The target is a bacterial HMA domain-containing protein.

Target sequence: MTKVEVNYEFTAPFEEAWTGAIERLHGIYGMQLIQLAPGLDRLKVGFDASRLKITDVESQLRQAGLPLRRVD

Starting minibinder: SLRRILSLMKDLIALVQAKAAEGSSSMENQLETARALYRELKRVADDPAAVRKVLNAIRINFKLFLNRLKKSPENHSRIISALEKVISAVESQ

Modelled complex:
Amino acid sequence: MTKVEVNYEFTAPFEEAWTGAIERLHGIYGMQLIQLAPGLDRLKVGFDASRLKITDVESQLRQAGLPLRRVD
Amino acid sequence: SLRRILSLMKDLIALVQAKAAEGSSSMENQLETARALYRELKRVADDPAAVRKVLNAIRINFKLFLNRLKKSPENHSRIISALEKVISAVESQ
């Protein structure tokens, strides 16, 4: 099992409409963790790198309409 | 009412902590988030604008957690009930 965790920050104030998109990301095969920070300003994403590539994850985040920037 | 929300969050945290001790890494992450929100709410208790922001963060984070648990094949009825109580208390503010 090769777990990768990536941290993102929102580039716009959090919108409640994004909660549905965040929940749907949990359904993606290989997704292990999607954690919204207590301040609603960051998203931590953990995935199985043997099943997903970072580019797949980021494509899904963009398709979900989440305005994110990677911050490592 | 803020004291009630804090009390309900302590109850939730205790249940999540017990489940995390069984070895669930997803519960450990949720425990960390719940504890951070609890501490932040206590820290800002005297600032009404800050309280509103933290309560909103609690509502959003806990609704995400609640929805995830409802889709789980494992029975989480106690944690679900505790989450619903916190969310209801926050929404009635």

Every structure and effect described here is computed rather than measured, with each outcome resting on a prediction of how well the two proteins fit together.

The first candidate makes two changes in the binder's third helix, A57V and K71Y. Ala57 rests against target Leu40, while Lys71 only grazes target Glu23. The variant's predicted affinity for the target falls sharply, so the starting design remains the incumbent, the best design so far. No reliable binding arrangement emerges, which leaves no contacts to show which change is responsible.

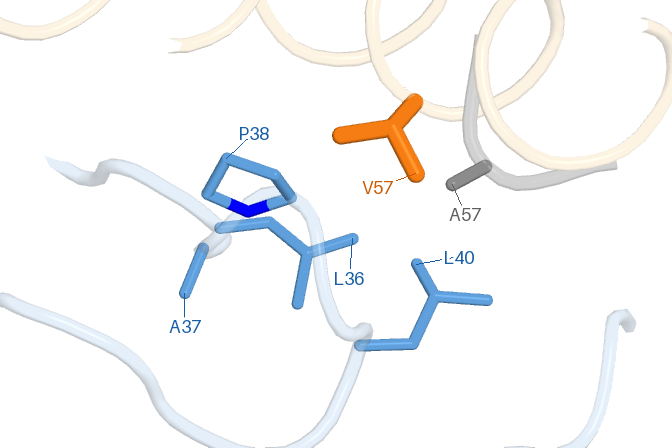
A57V beside target Leu36, Pro38 and Leu40, with the old side chain gray, the new one orange and target residues blue. In every panel, a dashed line is a polar contact in that particular model; the text counts only contacts that most of the models share.

Next come I60L and L64K. Binder Ile60 lies against target Phe14 and Leu40, and binder Leu64 nestles among target Thr19, Ile22, Glu23 and Leu36. This pair seems to hurt predicted binding badly, and it is dropped. The binder cannot be placed with confidence. Burying a charged lysine among largely nonpolar groups is a plausible cause, although the different branching at position 60 may also matter.

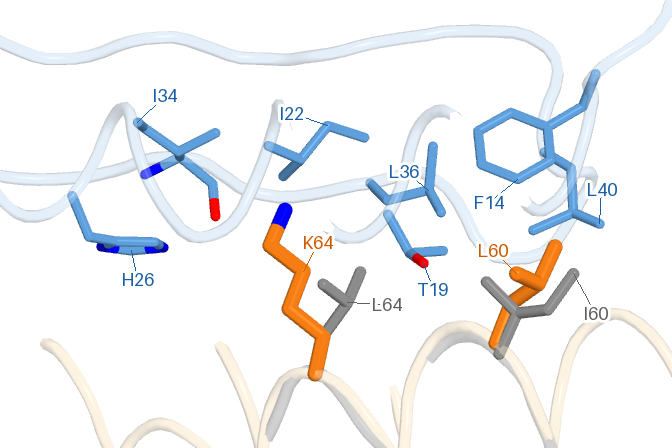
L64K and I60L laid onto the incumbent's pose, near target Phe14, Thr19, Ile22, Leu36 and Leu40.

In the binder's second helix, N29L and L37I replace residues that touch target Leu33 and Pro38, respectively. Changed this way, the binder is predicted to bind far less strongly than the incumbent. Its position on the target becomes uncertain, so contacts cannot explain the loss. Evidently, offering a nonpolar side chain to a nonpolar neighbour does not guarantee a gain.

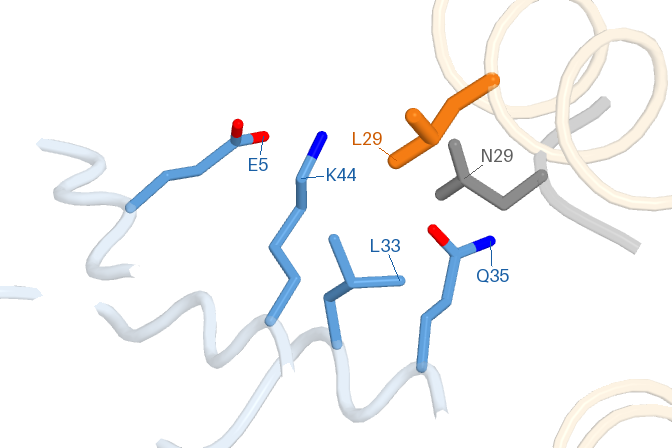
N29L with target Glu5, Leu33, Gln35 and Lys44.

Another candidate combines L37F, at the leucine touching target Pro38, with K71Q, at the lysine grazing target Glu23. Assuming the binder acquires both, the complex is expected to be less stable, and the incumbent stays. Phe37 still meets Pro38 and Gln71 has no steady partner, but the binder shifts. Its Asn61 gains a backbone hydrogen bond to target Leu36, while its Ile60 leaves target Leu40 and its Leu64 leaves target Thr19 and Leu36. The larger ring may be levering the third helix out of its seat.

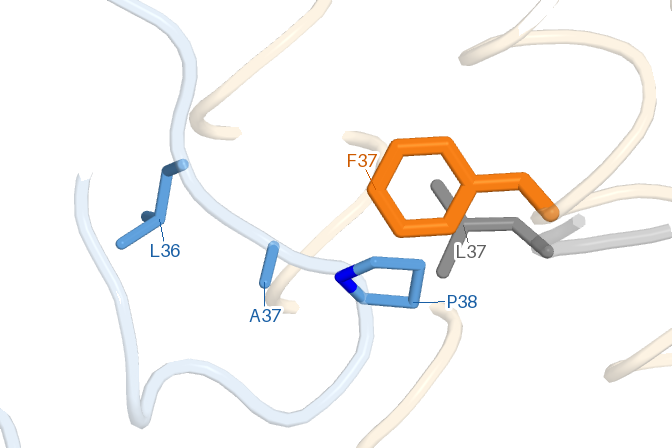
L37F with target Leu36, Ala37 and Pro38.

A57I enlarges the alanine beside target Leu40, and N67R replaces an asparagine that hydrogen-bonds to target Glu23. If these changes are made, binding is predicted to be much poorer, so neither is kept. Arginine might seem a natural partner for glutamate, but no dependable structure emerges to show such a pairing or to separate the effects of the changes.

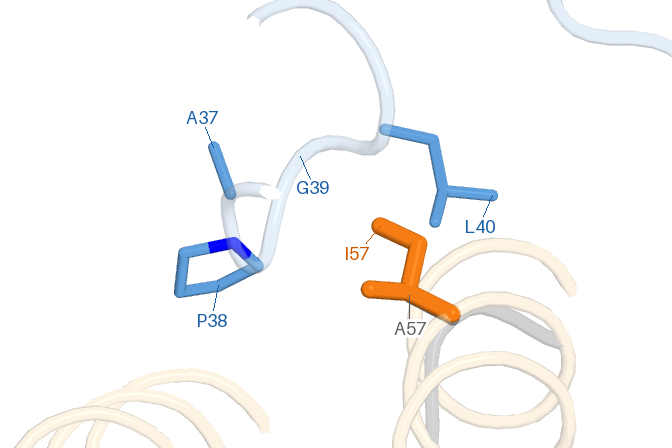
A57I laid onto the incumbent's pose, beside target Pro38, Gly39 and Leu40.

R59K alters the arginine that forms a salt bridge with target Glu16, and N67Y alters the asparagine bonded to target Glu23. Carrying both, the binder is severely impaired in modelled binding relative to the incumbent. Lys59 hardly reaches Glu16, and Tyr67 leans on target His26. The binder shifts and picks up other contacts, but its Ala36, Ile60 and Leu64 lose target Pro38, Leu40 and Thr19, respectively. Lysine's shorter reach or tyrosine's bulk could be behind the move.

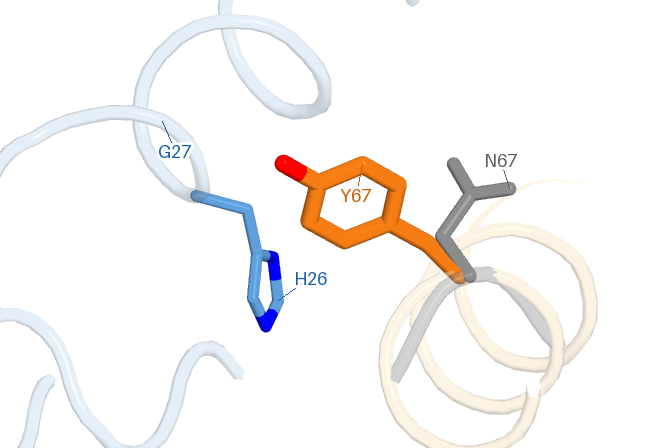
N67Y near target His26 and Gly27, with the old binder laid onto the new pose.

N29Y and R59W put aromatic rings in place of the asparagine touching target Leu33 and the arginine paired with target Glu16. This variant's computed affinity decreases steeply, and it is set aside. No convincing complex forms in the prediction. Tryptophan cannot make the salt bridge, which may account for part of the loss.

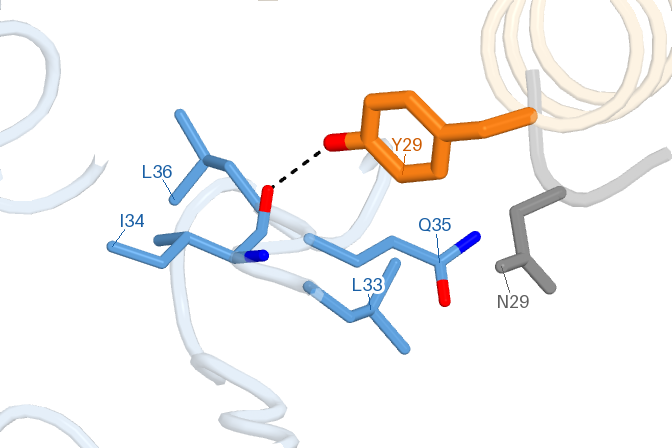
N29Y with target Leu33, Ile34, Gln35 and Leu36.

The neighbouring changes R59N and I60H affect the salt bridge to target Glu16 and the packing against target Phe14 and Leu40. Together they appear to do great harm to predicted binding, leaving the incumbent in place. The binding arrangement is unresolved, but removing a charge pair while putting a polar ring on a greasy patch could be costly at both sites.

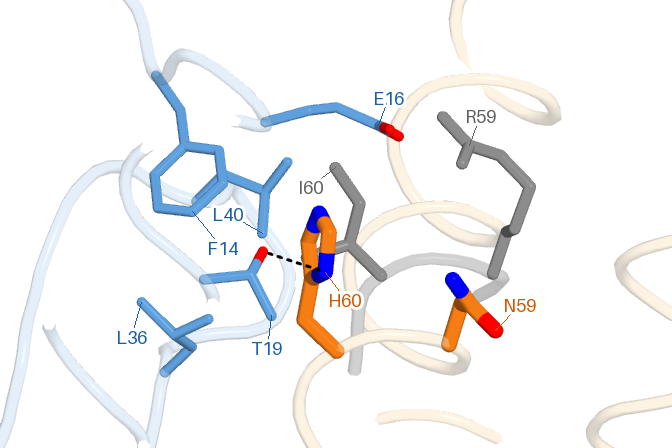
I60H and R59N with target Phe14, Glu16, Thr19 and Leu40.

Q17R in the first helix and S25E in the second replace binder residues that have no steady contact with the target. With these changes, the binder is predicted to bind more strongly, and it becomes the incumbent. Arg17 still has no steady partner, but Glu25 forms a salt bridge with target Lys3, despite the like charge of target Glu5 nearby. Binder Arg68 gains a salt bridge to target Glu23 and a hydrogen bond to the backbone of target Ile34, while binder Asn29, Leu64 and Asn67 lose some packing. The new charge pair at Glu25 is a likely contributor, though neither change is tested alone.

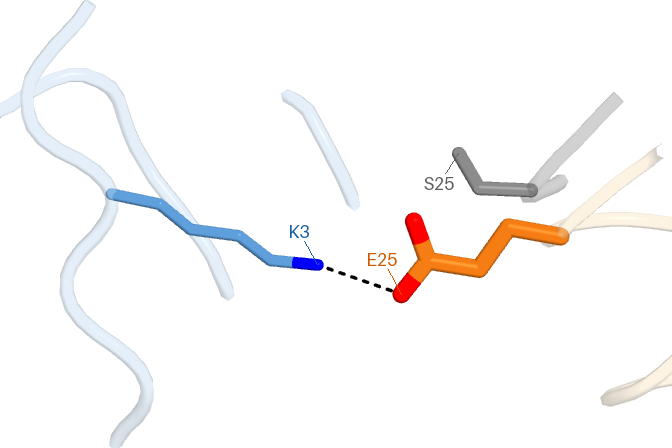
S25E with target Lys3.

On this new background, Q30N shortens a glutamine that brushes target Gln35, and A57K lengthens the alanine against target Leu40. Once the binder acquires them, the complex is expected to be more stable, and both are carried forward. Asn30 still only brushes Gln35, whereas Lys57 lies along target Gly39 and Leu40. Binder Leu64 and Asn67 regain their packing on target Ile22 and Glu23, respectively, although binder Thr33 loses a hydrogen bond to target Gln35 and binder Ala36 leaves target Pro38. A flexible lysine may suit this loop better than branched valine or isoleucine, but each was tried alongside another change.

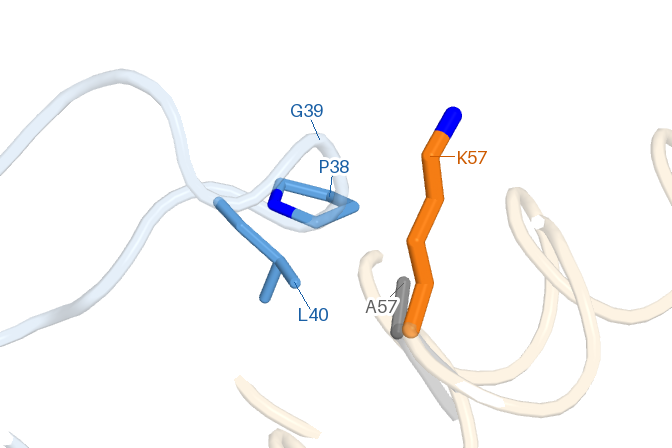
A57K with target Pro38, Gly39 and Leu40.

L37W and N61S both concern target Pro38: binder Leu37 rests on it, and binder Asn61 hydrogen-bonds to its backbone. If both changes are made, predicted binding is far poorer, and the incumbent holds. Trp37 reaches target Pro38 and Leu40, but Ser61 merely skims Leu40. Binder Lys63 loses a salt bridge to target Glu16, and binder Leu64 and Asn67 lose some packing. Serine is probably too short for the backbone bond, and the large ring may disturb the fit, as phenylalanine may have done.

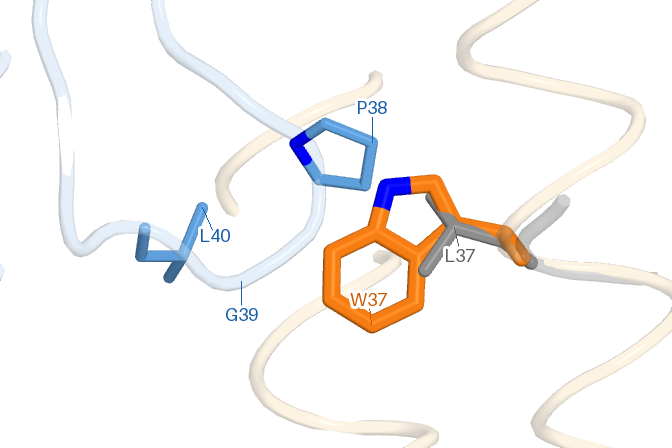
L37W with target Pro38, Gly39 and Leu40.

L64Q makes the leucine among target Thr19, Ile22, Glu23 and Leu36 polar, while N67D gives a negative charge to the residue against Glu23. With this pair, modelled binding is greatly impaired relative to the incumbent. Gln64 hydrogen-bonds to the backbone of target Thr19 but gives up the leucine's other partners. Asp67 makes no lasting contact, and binder Lys63 loses its salt bridge. The new hydrogen bond probably cannot repay the lost packing, and target Glu23 may repel the aspartate.

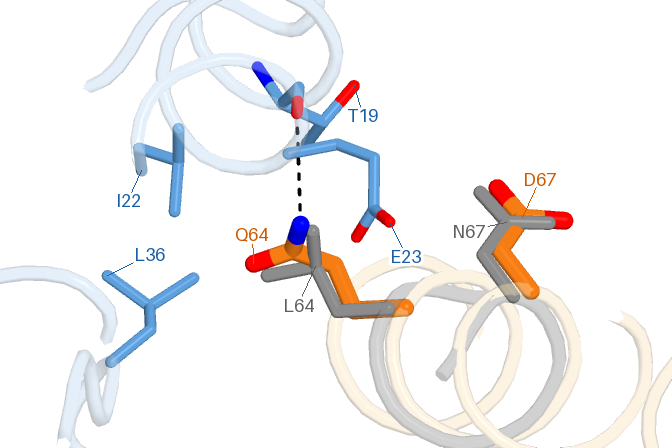
L64Q and N67D with target Thr19, Ile22, Glu23 and Leu36.

K57H replaces the lysine along target Gly39 and Leu40, and L64Y puts a ring in the leucine's niche between the target's helix and its Leu36. The variant's predicted affinity decreases, so it is not adopted. His57 keeps the loop contacts, but Tyr64 retains only target Ile22. Some packing appears elsewhere, while binder Lys63 again loses its salt bridge. Flat, bulky tyrosine seems to fit this niche less well than leucine.

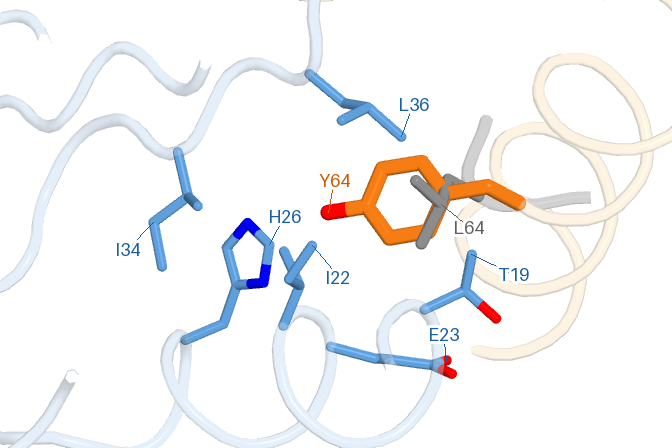
L64Y with target Thr19, Ile22, Glu23, His26 and Leu36.

Back in the second helix, S26M replaces a serine with no steady partner, and N29A trims an asparagine that now touches target Gln35. The pair seems to help predicted binding, and this candidate becomes the incumbent. Met26 makes no consistent contact, and Ala29 still touches Gln35. Nearby, binder Glu25 settles against target Leu33, binder Asn30 hydrogen-bonds to target Gln35, and binder Ala36 returns to target Pro38. Both new residues favor helices more than the old ones do, and the small alanine may also let this helix sit closer.

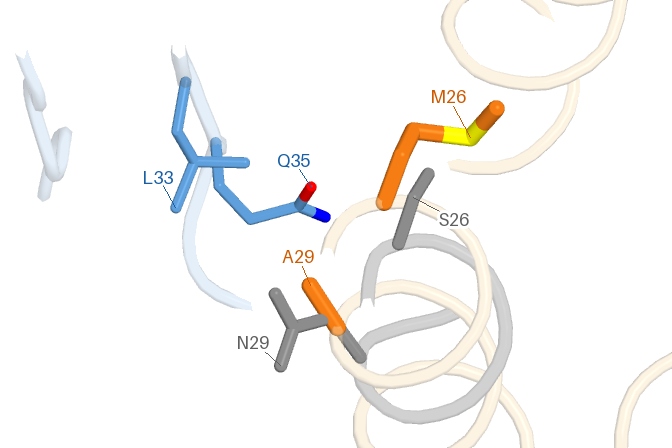
N29A and S26M with target Leu33 and Gln35.

A29N restores the asparagine beside target Gln35, and I60W enlarges the isoleucine against target Phe14 and Leu40. So changed, the binder is expected to bind much less strongly, and the candidate is discarded. No trustworthy placement is found. Because earlier incumbents accommodate Asn29, suspicion falls mainly on tryptophan crowding the nonpolar patch.

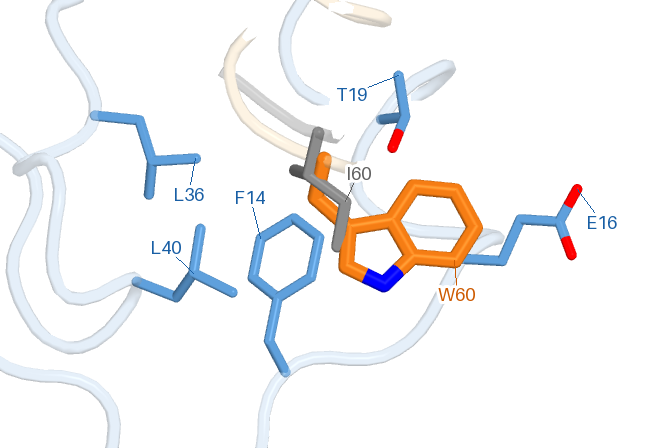
I60W with target Phe14, Glu16, Thr19, Leu36 and Leu40.

N30Q lengthens the asparagine bonded to target Gln35, and T33M lengthens a threonine resting on target Pro38. Assuming both are introduced, the modelled complex is less stable than the incumbent's. Gln30 and Met33 keep those same interactions, while binder Glu25 slips off target Leu33. The longer side chains may nudge the helix outward, but the contacts explain little here.

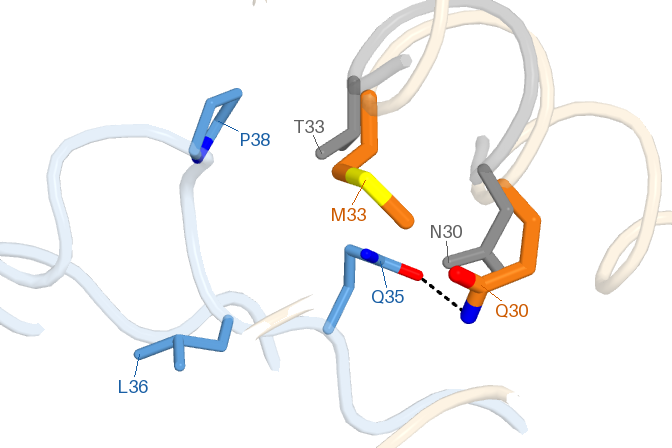
T33M and N30Q with target Gln35, Leu36 and Pro38.

A29S adds a hydroxyl to the alanine against target Gln35, and N61M replaces the asparagine bonded to the backbone of target Pro38. If these are made, binding is predicted to be much poorer, so the incumbent stands. Ser29 hydrogen-bonds to Gln35, and Met61 spreads over target Leu36, Ala37, Pro38 and Leu40. Yet the backbone bond is gone, as are the recently gained contacts of binder Glu25, Asn30 and Ala36. Taken with the N61S candidate, this suggests that a well-placed hydrogen bond matters more here than extra nonpolar contact.

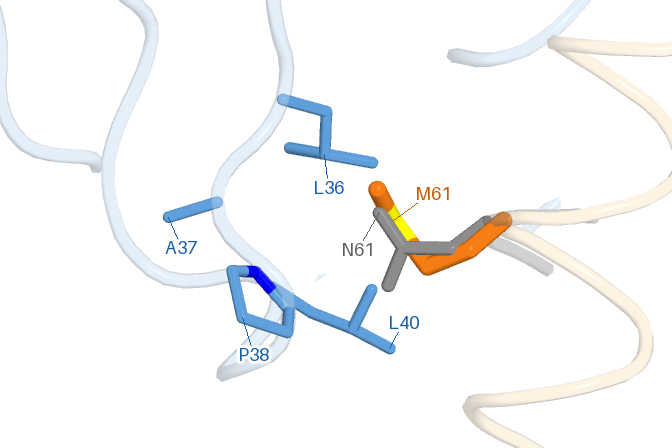
N61M with target Leu36, Ala37, Pro38 and Leu40.

T33A shrinks the threonine on target Pro38, and N67R replaces the asparagine against target Glu23. Carrying these changes, the binder is impaired in predicted binding compared with the incumbent. Ala33 still touches Pro38, and Arg67 lies against Glu23 without forming a salt bridge. Binder Ala36 loses target Pro38, although binder Met26, Asn61 and Lys71 gain packing. These mixed shifts offer no clear reason for the decline.

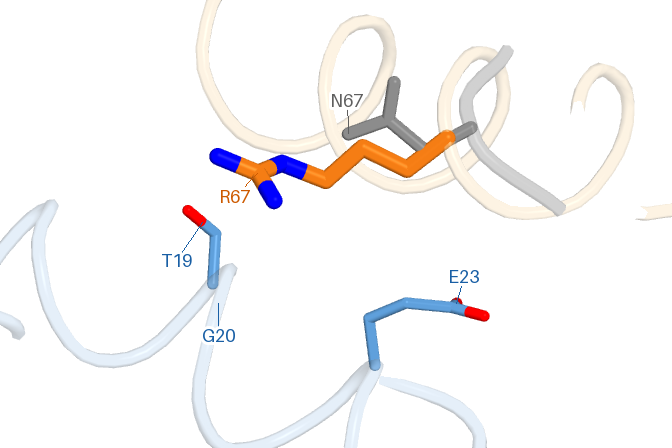
N67R with target Thr19, Gly20 and Glu23.

The best design overall carries Q17R, S25E, S26M, N29A, Q30N and A57K. Its interface is modelled with confidence, and it is predicted to bind far better than the starting design.

Final sequence: SLRRILSLMKDLIALVRAKAAEGSEMMEANLETARALYRELKRVADDPAAVRKVLNKIRINFKLFLNRLKKSPENHSRIISALEKVISAVESQ

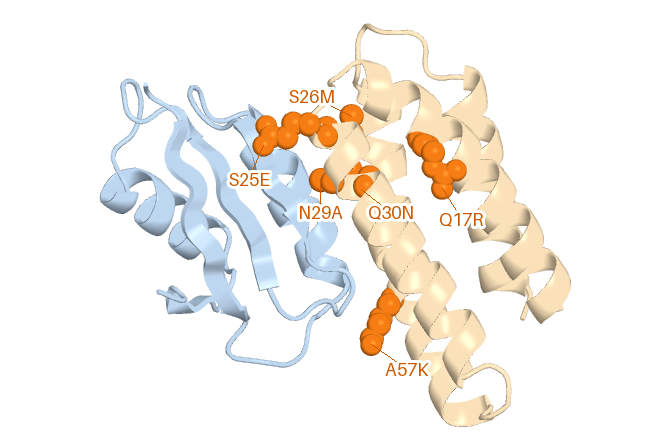
The final complex, with the target pale blue, the binder pale orange and side chains that differ from the start as orange spheres.

Because the changes come in pairs, the preferences of single positions are inferences. The predictions favor a third helix with medium-sized aliphatic side chains at its centre: Ile60 against target Phe14 and Leu40, and Leu64 among target Thr19, Ile22, Glu23 and Leu36. Around these, they favor positive Arg59 and Lys63 facing target Glu16, an Asn61 amide bonded to the backbone of target Pro38, and a flexible Lys57 along target Gly39 and Leu40. Binder Asn67 and Arg68 complete this face against target Glu23 and His26.

On the second helix, the predictions favor an acidic residue at position 25 for target Lys3, a small Ala29 and a hydrogen-bonding Asn30 for target Gln35, and modestly sized Thr33, Ala36 and Leu37 around target Pro38. They disfavor aromatic rings at binder positions 37, 60 and 64, polar or charged replacements for Ile60 and Leu64, and giving up Arg59, Asn61 or Asn67, even for a side chain that promises more contact.